# Side-chain chemistry at an antibody interface with an Acinetobacter monooxygenase

The site considered here, on an antibiotic biosynthesis monooxygenase from Acinetobacter, poses a problem of mixed chemistry. Its helices set glutamines, histidines and a glutamate among nonpolar side chains, beside a loop and a strand rich in small residues. A binder must cover the nonpolar patches while compensating polar groups for the water they lose.

Target sequence: MLTVIAEIICHSEQDFKAVLDSFNNIREQVLQEPGCHLYDVHIDHPAVESALQTKVPFSIMMYEKWESMQHLETHMHSVNMQQHAQATEGAVAHVQIRILEAQ

Starting antibody Fv: VH: QVQLQQSGPRLVRPSQTLSLTCAISGDSASNTIIQDSWIRQSPSRGLEWLGRTLLAEKPLNYYAVSVKSRITVNPDTSRNQFTLQLNSVTPEDTALYYCAREEYNEDTGTKRYYWGQGTLVTVSS VL: QSALTQPASVSGSPGQSITISCTGTSSDVGVFLFLSWYQQHPDKAPKVLLYDLSKRPSGVSSRFSGSKSGNTASLTISGLQAEDQADYHCSSVTYYMRLVFGGGTKLTVL

A model of the two together, with the target as the first chain:
């Protein structure tokens, strides 16, 4: 079981909304992909005011669980990810992907 | 296994549309993601990917930024082929054009690649 | 001009190991998704040596290996042979699923 954390930072509020909408639009289809156990879309909590929180403007955090690296690789080749790439063209300023093992 | 055969004109005049066809023969394995591309090569620009189509119930098309306004890649699954149309050509579009297929096997996570024989297209008046 | 930079030429003697580099100069979103290496002999279509950074297709010698450090990918050819004399191209897929090629490297076996 792999945990995948992906941080996506967009250029603007308009780009952020487009990328967020695209992730939400494909989520149910991605959950039906072989080996997908979790595919959750997160943003900075809108109502939290705390010194503990570091906010990143226009950021999306993906929290995913995949059964194996092969299932994740198939996902990266999938029609769902290809559709996401077309819907979000030019909107993303930065991406960081971490593939993690639970301890 | 899979074989790609190219056809199309070898001489095109400036401002016209370059049209090439790639005919595909042989069988692909089940559970395979298929992407079909056009790539060109010239001494001055090297290898240049032009665009591809991902074969699915609703095909997805991708184009290189440099040609995005002039290019169309069309799958024709009924005739087992795909085509390139490049509009408004100039002498800088003179190149050796290849079609290529990438197969990704979803069961094994492996890829196979197939290339056409190449078509040298000259754009000249 | 290319988003991927390769040396124009490299050379080596039979039996040596050589390395060809491919360095990204694109934005952070050009993160070497599905990086591939191609071998091209004169008057022939390119042949895939490695895909997805380091995976070898069936029939490709284990003398060819791939790795990455930061924004630089490397193709290593061990036990260099005369038949390895060819052009070598890297390619990568951008975050938006567009393919880009490096400028190519001419390998001479002396």
């Amino acid at each position: 079981m792999l945990t995948v954390i992906a941080e996506i930072i967009c250029h603007s509020e308009q780009d952020f909304k487009a990328v967020l909408d695209s992730f939400n639009n494909i989520r149910e289809q991605v959950l039906q992909e072989p080996g997908c156990h979790l595919y959750d879309v997160h943003i900075d909590h809108p109502a939290v005011e705390s010194a503990l929180q570091t906010k990143v403007p226009f950021s999306i955090m993906m929290y995913e669980k995949w059964e194996s690296m092969q299932h994740l690789e198939t996902h990266m080749h999938s029609v769902n990810m290809q559709q996401h790439a077309q819907a979000t063209e030019g909107a993303v300023a930065h991406v960081q992907i971490r593939i993690l093992e639970a301890q | 296994q899979v074989q790609l055969q190219q056809s199309g004109p070898r001489l095109v005049r400036p401002s016209q549309t370059l049209s090439l066809t790639c005919a595909i023969s042989g069988d692909s394995a089940s559970n395979t993601i298929i992407q079909d591309s056009w790539i060109r090569q010239s001494p001055s620009r090297g290898l240049e990917w032009l665009g591809r189509t991902l074969l699915a119930e609703k095909p997805l098309n991708y184009y290189a930024v440099s040609v995005k306004s002039r290019i169309t890649v069309n799958p024709d699954t009924s005739r087992n082929q795909f085509t390139l149309q490049l509009n408004s050509v100039t002498p800088e579009d003179t190149a050796l054009y290849y079609c290529a297929r990438e197969e990704y096997n979803e069961d094994t996570g492996t890829k196979r690649y197939y290339w056409g024989q190449g078509t040298l297209v000259t754009v000249s008046s | 001009q290319s988003a991927l930079t390769q040396p124009a030429s490299v050379s080596g003697s039979p039996g040596q190991s050589i390395t060809i580099s491919c360095t990204g100069t694109s934005s952070d979103v050009g993160v070497f998704l599905f990086l591939s290496w191609y071998q091209q002999h004169p008057d022939k279509a390119p042949k895939v040596l490695l895909y997805d950074l380091s995976k070898r297709p069936s029939g490709v010698s284990s003398r060819f290996s791939g790795s990455k450090s930061g924004n630089t990918a490397s193709l290593t050819i061990s036990g260099l042979q005369a038949e390895d004399q060819a052009d070598y191209h890297c390619s990568s897929v951008t975050y938006y699923m567009r393919l880009v090629f490096g400028g190519g490297t001419k390998l001479t076996v002396l």

All structures and binding effects are computed, and experiments might show otherwise. Numbering is sequential along each chain. Antibody residues carry the prefix VH or VL, and unprefixed residues belong to the target. Each variant is built on and compared with the reference, the best design up to that point.

## 1. VH Leu54→Asp, VL Asp28→Ser and VL Met97→Thr

In the starting design, VH Leu54 rests against Gln82, VL Met97 covers Met81, Gln82 and Ala85, and VL Asp28 has no lasting contact. There is reason to expect that these mutations weaken binding, so the start remains the reference.

VH Asp54 only grazes Gln82, VL Thr97 retains just Ala85, and VL Ser28 stays free. Hydrogen bonds from VH Asn61 to Gln86 and VH Tyr62 to Gln82 also disappear. Reduced nonpolar coverage of this helix is a plausible cause.

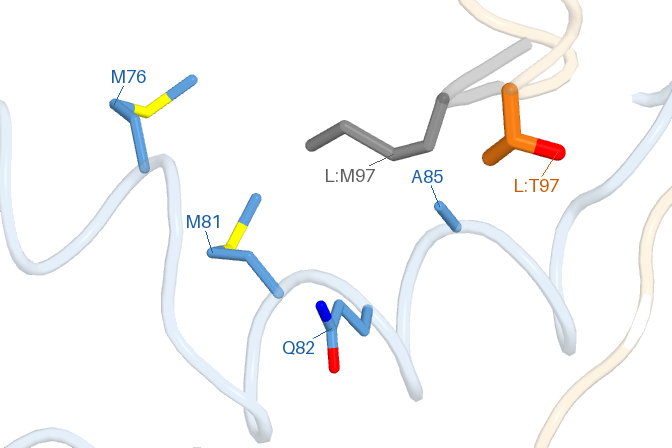
VL Met97→Thr near Met81, Gln82 and Ala85, with the old side chain gray, the new one orange and target residues blue. Each close-up shows one of several predicted models, with close polar atoms joined by dashes; the text follows the consensus of the predictions, so the two can differ.

## 2. VH Leu60→His

VH Leu60, in CDR-H2, lies against Gln82 and Gln83. The model indicates that histidine strengthens the interface, and this variant becomes the reference.

VH His60 contacts Val79 instead, and VH Leu54 now reaches it too. Better burial of that valine may account for the gain.

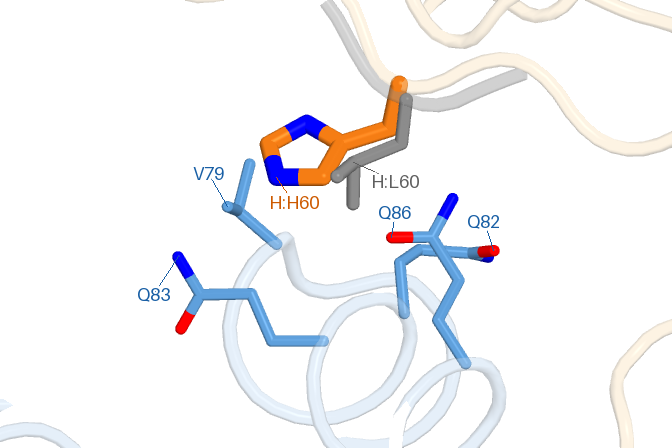
VH Leu60→His with Val79, Gln82, Gln83 and Gln86.

## 3. VH Tyr104→Asn and VL Tyr96→Val

VH Tyr104, in CDR-H3, contacts Glu73, Thr74 and His77 and hydrogen-bonds to Thr74. VL Tyr96, in CDR-L3, lies along Thr88, Glu89, Gly90 and Val92, bonding to the backbone of Ala91 and Val92. This variant of the reference is predicted to be a far weaker binder and is set aside.

VH Asn104 hydrogen-bonds to Glu73, VL Val96 reaches only Ala85, and the antibody shifts on the target. Removing both rings probably loosens separate anchors, although their shares cannot be distinguished.

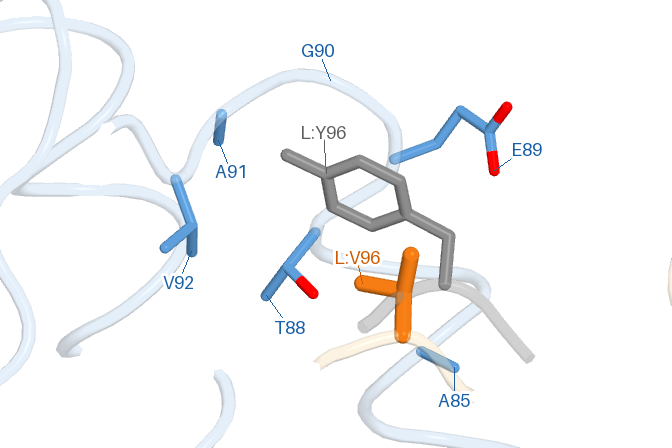
VL Tyr96→Val with Ala85 and Thr88 through Val92.

## 4. VH Thr110→Ile, VH Lys111→Ser and VL Arg98→Lys

VH Thr110 has no regular partner, VH Lys111 touches and hydrogen-bonds to His77, and VL Arg98 forms a salt bridge with Glu89. Carrying these mutations, the modelled complex appears more stable, and all three enter the reference.

VL Lys98 preserves the salt bridge, while neither new VH residue engages the target. VH Glu102 gains a hydrogen bond to His77, and VL Val31 meets Val95. The benefit may therefore be indirect, and no single mutation can be credited.

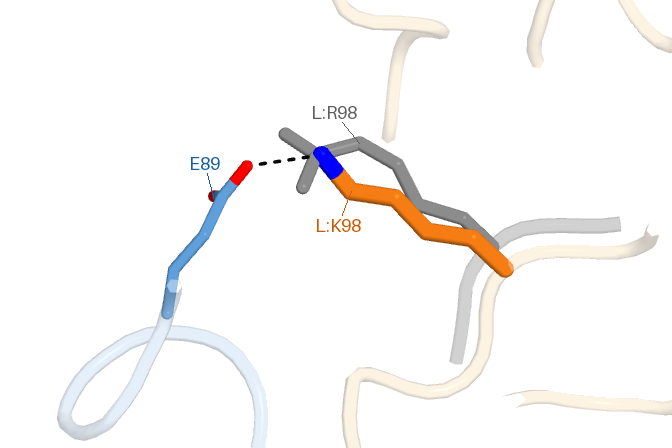
VL Arg98→Lys with Glu89.

## 5. VL Phe34→Met and VL Tyr96→Met

VL Phe34, in CDR-L1, covers Met76 and His77, while VL Tyr96 hydrogen-bonds to the loop backbone from Gly90 to Val92. Methionine at both positions greatly weakens predicted binding, and the reference stands.

VL Met34 keeps only His77. VL Met96 touches Ala85, Thr88 and Glu89 but makes no backbone hydrogen bonds, suggesting that flexible nonpolar bulk is a poor substitute for a ring bearing a hydroxyl.

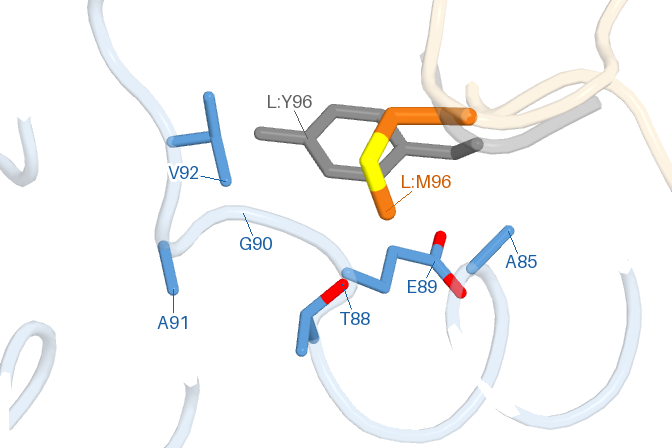
VL Tyr96→Met with Ala85 and Thr88 through Val92.

## 6. VH His60→Leu

In the current reference, VH His60 no longer has a persistent contact. Here the return to leucine keeps computed binding about steady, so histidine stays.

VH Leu60 settles against Gln82 and Gln86, and VH Lys68 pairs with Glu89. Hydrogen bonds from VH Arg52 to Gln82 and VH Tyr104 to the Gln70 backbone are lost, perhaps cancelling these gains. The earlier advantage of histidine seems to depend on its surroundings.

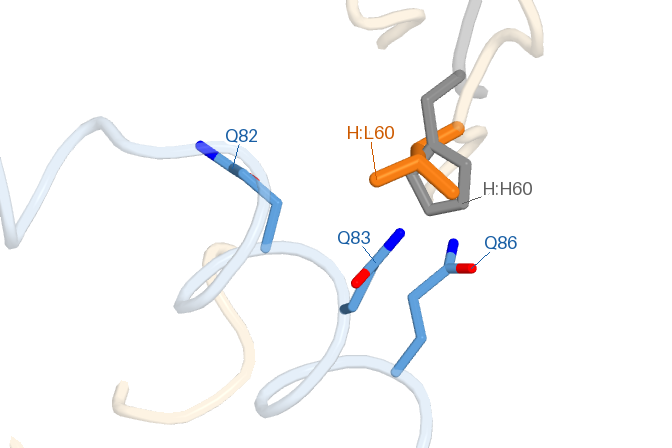
VH His60→Leu with Gln82, Gln83 and Gln86.

## 7. VH Leu54→Phe and VH His60→Leu

VH Leu54 touches Val79, while VH His60 is unengaged. There is reason to expect that this pair makes binding stronger, and both mutations are carried forward.

VH Phe54 spans Val79 and Gln82, and VH Leu60 again meets Gln82 and Gln86. Because the leucine alone is neutral in variant 6, the gain points to phenylalanine, whose broad face probably covers the helix more fully.

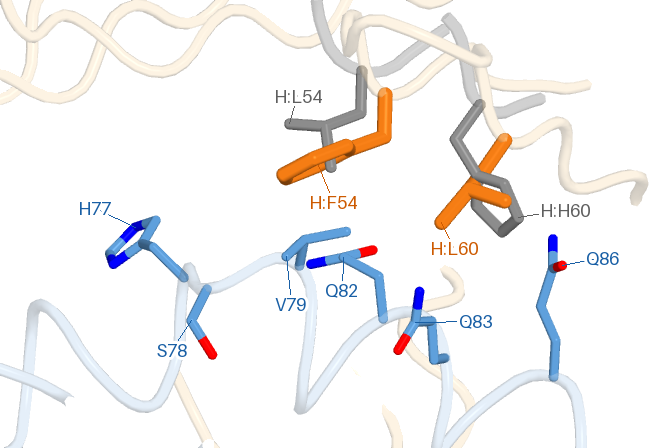
VH Leu54→Phe and VH His60→Leu with Val79, Gln82 and Gln86.

## 8. VH Asn61→His, VL Val29→Tyr and VL Tyr96→Leu

The VH Asn61 backbone hydrogen-bonds to Gln86, VL Val29 touches Val92, and VL Tyr96 lies along the target loop. The resulting variant is predicted to bind far more weakly than the reference and is dropped.

VH His61 preserves the backbone bond, but VL Tyr29 only brushes Ala93. VL Leu96 makes glancing contacts and no hydrogen bonds. A loosened hold on the loop is the likely cost.

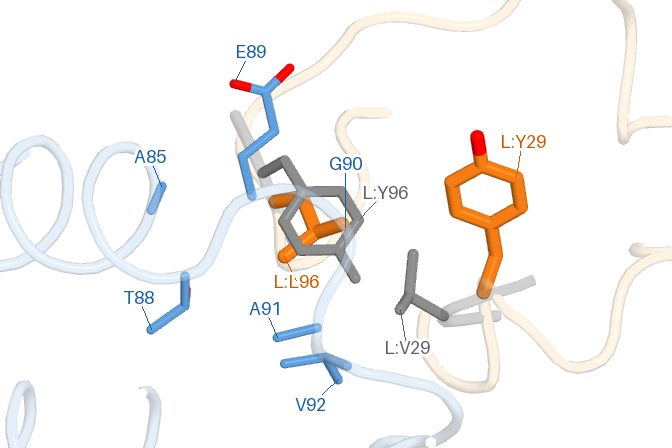
VL Tyr96→Leu and VL Val29→Tyr with Ala85 and Thr88 through Val92.

## 9. VH Phe54→Leu and VL Val29→Pro

VH Phe54 covers Val79 and Gln82, and VL Val29 abuts Val92. With both mutations, the computed complex appears less stable, and neither is kept.

VH Leu54 retains the same partners and VL Pro29 adds Val95, so the contacts do not explain the decline. A smaller covering surface would fit variant 7, but proline could also strain CDR-L1.

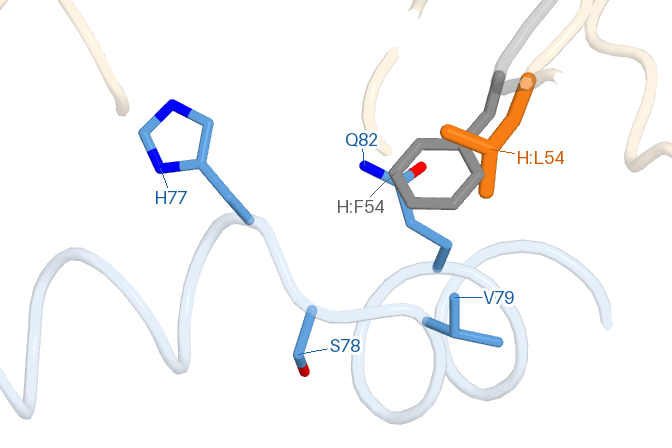
VH Phe54→Leu with His77, Ser78, Val79 and Gln82.

## 10. VH Thr108→Met and VL Phe34→Ser

VH Thr108 skims Gln70, and VL Phe34 sits against Met76 and His77. These mutations leave predicted binding essentially as it is, and the reference is unchanged.

VH Met108 remains marginal, and VL Ser34 loses touch with the target. This ring thus seems dispensable, which suggests that the loss in variant 5 arises mainly at VL position 96.

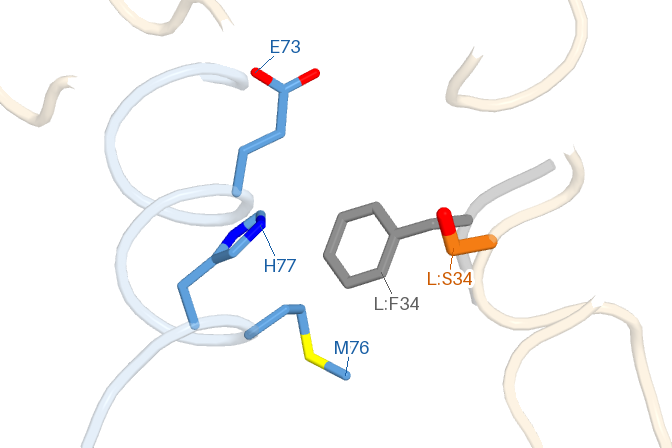
VL Phe34→Ser with Glu73, Met76 and His77.

## 11. VH Arg52→Gln, VL Ser27→Asp and VL Tyr96→Val

VH Arg52 and VL Ser27 lightly touch Gln82 and Ala93, respectively, while VL Tyr96 bonds to the loop backbone. Here the mutations lower modelled binding and are discarded.

VH Gln52 is unengaged, VL Asp27 stays peripheral, and VL Val96 again reaches only Ala85. A new salt bridge between VH Lys68 and Glu89 apparently cannot replace the lost loop contacts.

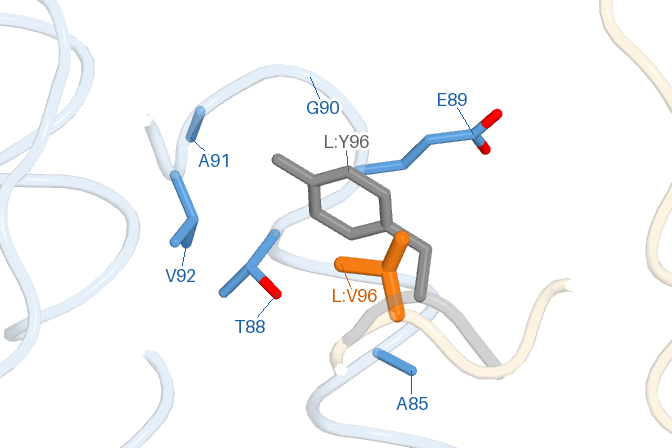
VL Tyr96→Val with Ala85 and Thr88 through Val92.

## 12. VL Leu33→Ser and VL Asp52→Arg

VL Leu33 contacts Met76, and VL Asp52, in CDR-L2, places its negative charge near Glu73. The model finds the interface about equally strong with these mutations, so the reference holds.

VL Arg52 forms a salt bridge with Glu73 and leans on His77, while VL Ser33 gives up Met76. Improved charge pairing may offset lost nonpolar contact, or both effects may be small.

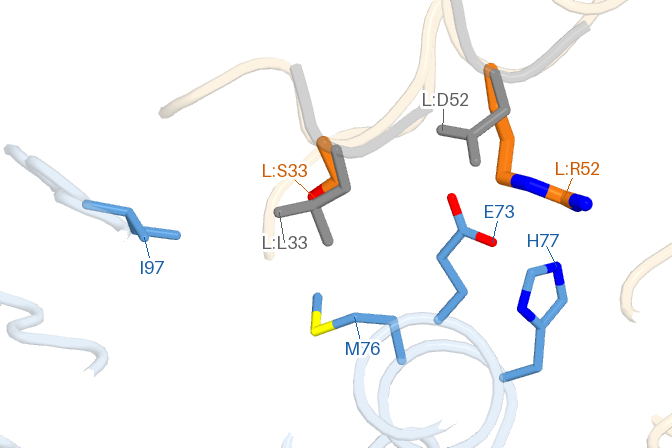
VL Asp52→Arg and VL Leu33→Ser with Glu73, Met76 and His77.

## 13. VH Glu102→Thr and VL Tyr96→Arg

VH Glu102 now only grazes His77, whereas VL Tyr96 extends from Thr88 to Val92. This variant is expected to be a weaker binder than the reference and is not retained.

VH Thr102 has no lasting contact, and VL Arg96 merely brushes His11, Ala85, Gly90 and Val92. Arginine offers length and hydrogen-bond donors, but probably not the shape this loop accommodates.

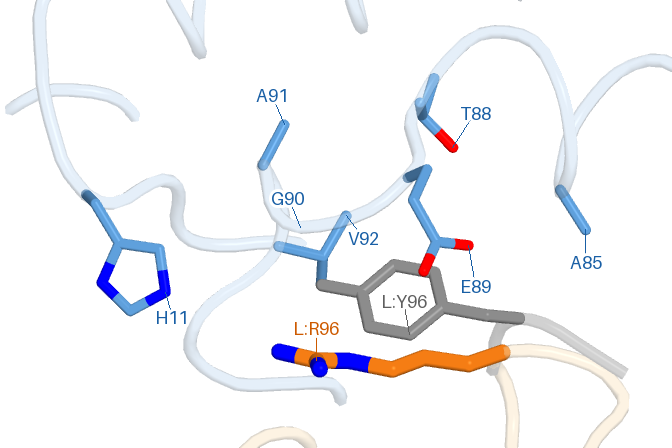
VL Tyr96→Arg with His11, Ala85 and Thr88 through Val92.

## 14. VH Phe54→Leu and VL Tyr96→Asp

VH Phe54 lies over Val79 and Gln82, and VL Tyr96 engages the loop. Carrying these mutations, the modelled complex appears less stable, and the reference stays.

VH Leu54 keeps only Gln82. VL Asp96 touches Glu89 and bonds to the Gly90 backbone, but misses Ala91 and Val92. Reduced coverage at both sites, and possibly repulsion from Glu89, could explain the result.

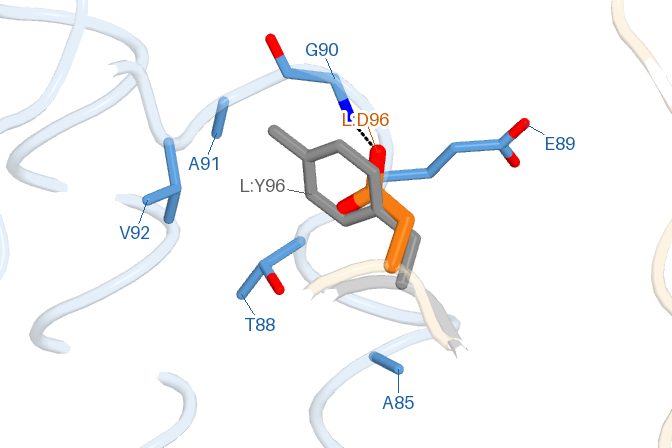
VL Tyr96→Asp with Ala85 and Thr88 through Val92.

## 15. VH Asp36→Trp, VH Tyr104→Phe and VH Gly109→Asn

VH Asp36 has no regular target partner, VH Tyr104 hydrogen-bonds to Thr74 while touching Glu73 and His77, and VH Gly109 skims Gln70. Together the mutations leave predicted binding much the same and are not adopted.

VH Trp36 remains unengaged. VH Phe104 still covers Thr74 and His77 but lacks hydrogen bonds. VH Asn109 bonds to Glu73, Thr74 and the Gln70 backbone, while VH Asp107 loses its bond to Gln70. The polar gains and losses may balance.

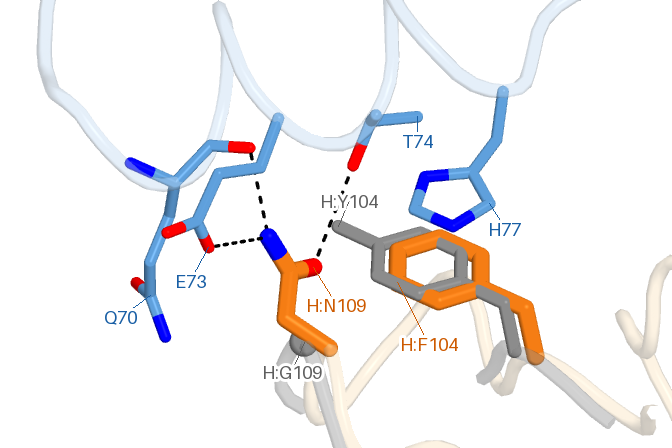
VH Tyr104→Phe and VH Gly109→Asn with Gln70, Glu73, Thr74 and His77.

## 16. VH Ser111→Thr

VH Ser111, in CDR-H3, makes only fleeting contact with His77. With threonine there, the computed complex appears as stable as the reference, and serine is retained.

VH Thr111 does not engage the target, so its added methyl group probably has little to contribute.

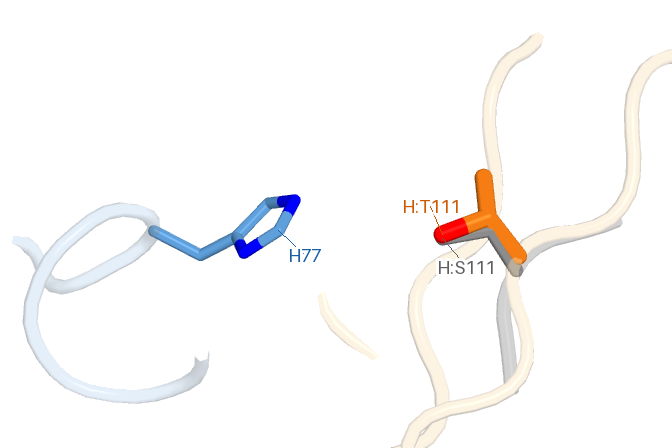
VH Ser111→Thr with His77.

## The final design and what the predictions favor

The best design overall is variant 7: VH: QVQLQQSGPRLVRPSQTLSLTCAISGDSASNTIIQDSWIRQSPSRGLEWLGRTFLAEKPLNYYAVSVKSRITVNPDTSRNQFTLQLNSVTPEDTALYYCAREEYNEDTGISRYYWGQGTLVTVSS VL: QSALTQPASVSGSPGQSITISCTGTSSDVGVFLFLSWYQQHPDKAPKVLLYDLSKRPSGVSSRFSGSKSGNTASLTISGLQAEDQADYHCSSVTYYMKLVFGGGTKLTVL

It differs from the start by VH Leu54→Phe, VH Thr110→Ile, VH Lys111→Ser and VL Arg98→Lys. Its predicted binding is far better, and its interface is modelled with confidence.

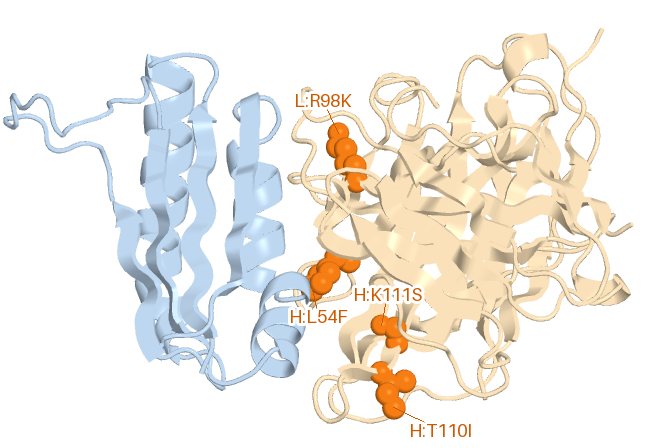
The final complex, with the target pale blue, the antibody pale orange and side chains that differ from the start as orange spheres.

The predictions most consistently favor tyrosine at VL position 96, where it lies along the target loop and hydrogen-bonds to the backbone from Gly90 to Val92. Every variant replacing it fares worse, although each carries other mutations. Along the helix from Val79 to Gln86, they favor broad nonpolar coverage by VH Phe54 and, less certainly, VL Met97, beside hydrogen bonds from VH Asn61 and VH Tyr62. VH position 60 accepts leucine or histidine.

An aromatic ring at VH position 104 appears to suit Thr74 and His77, with its hydroxyl optional at least when VH Asn109 is present. Lysine or arginine at VL position 98 pairs with Glu89, and the VL contacts around Glu73 and Met76 seem more tolerant of change. The predictions argue against combinations that put small polar residues at VH positions 54 or 104 or VL position 97, and above all against aliphatic or charged replacements for VL Tyr96.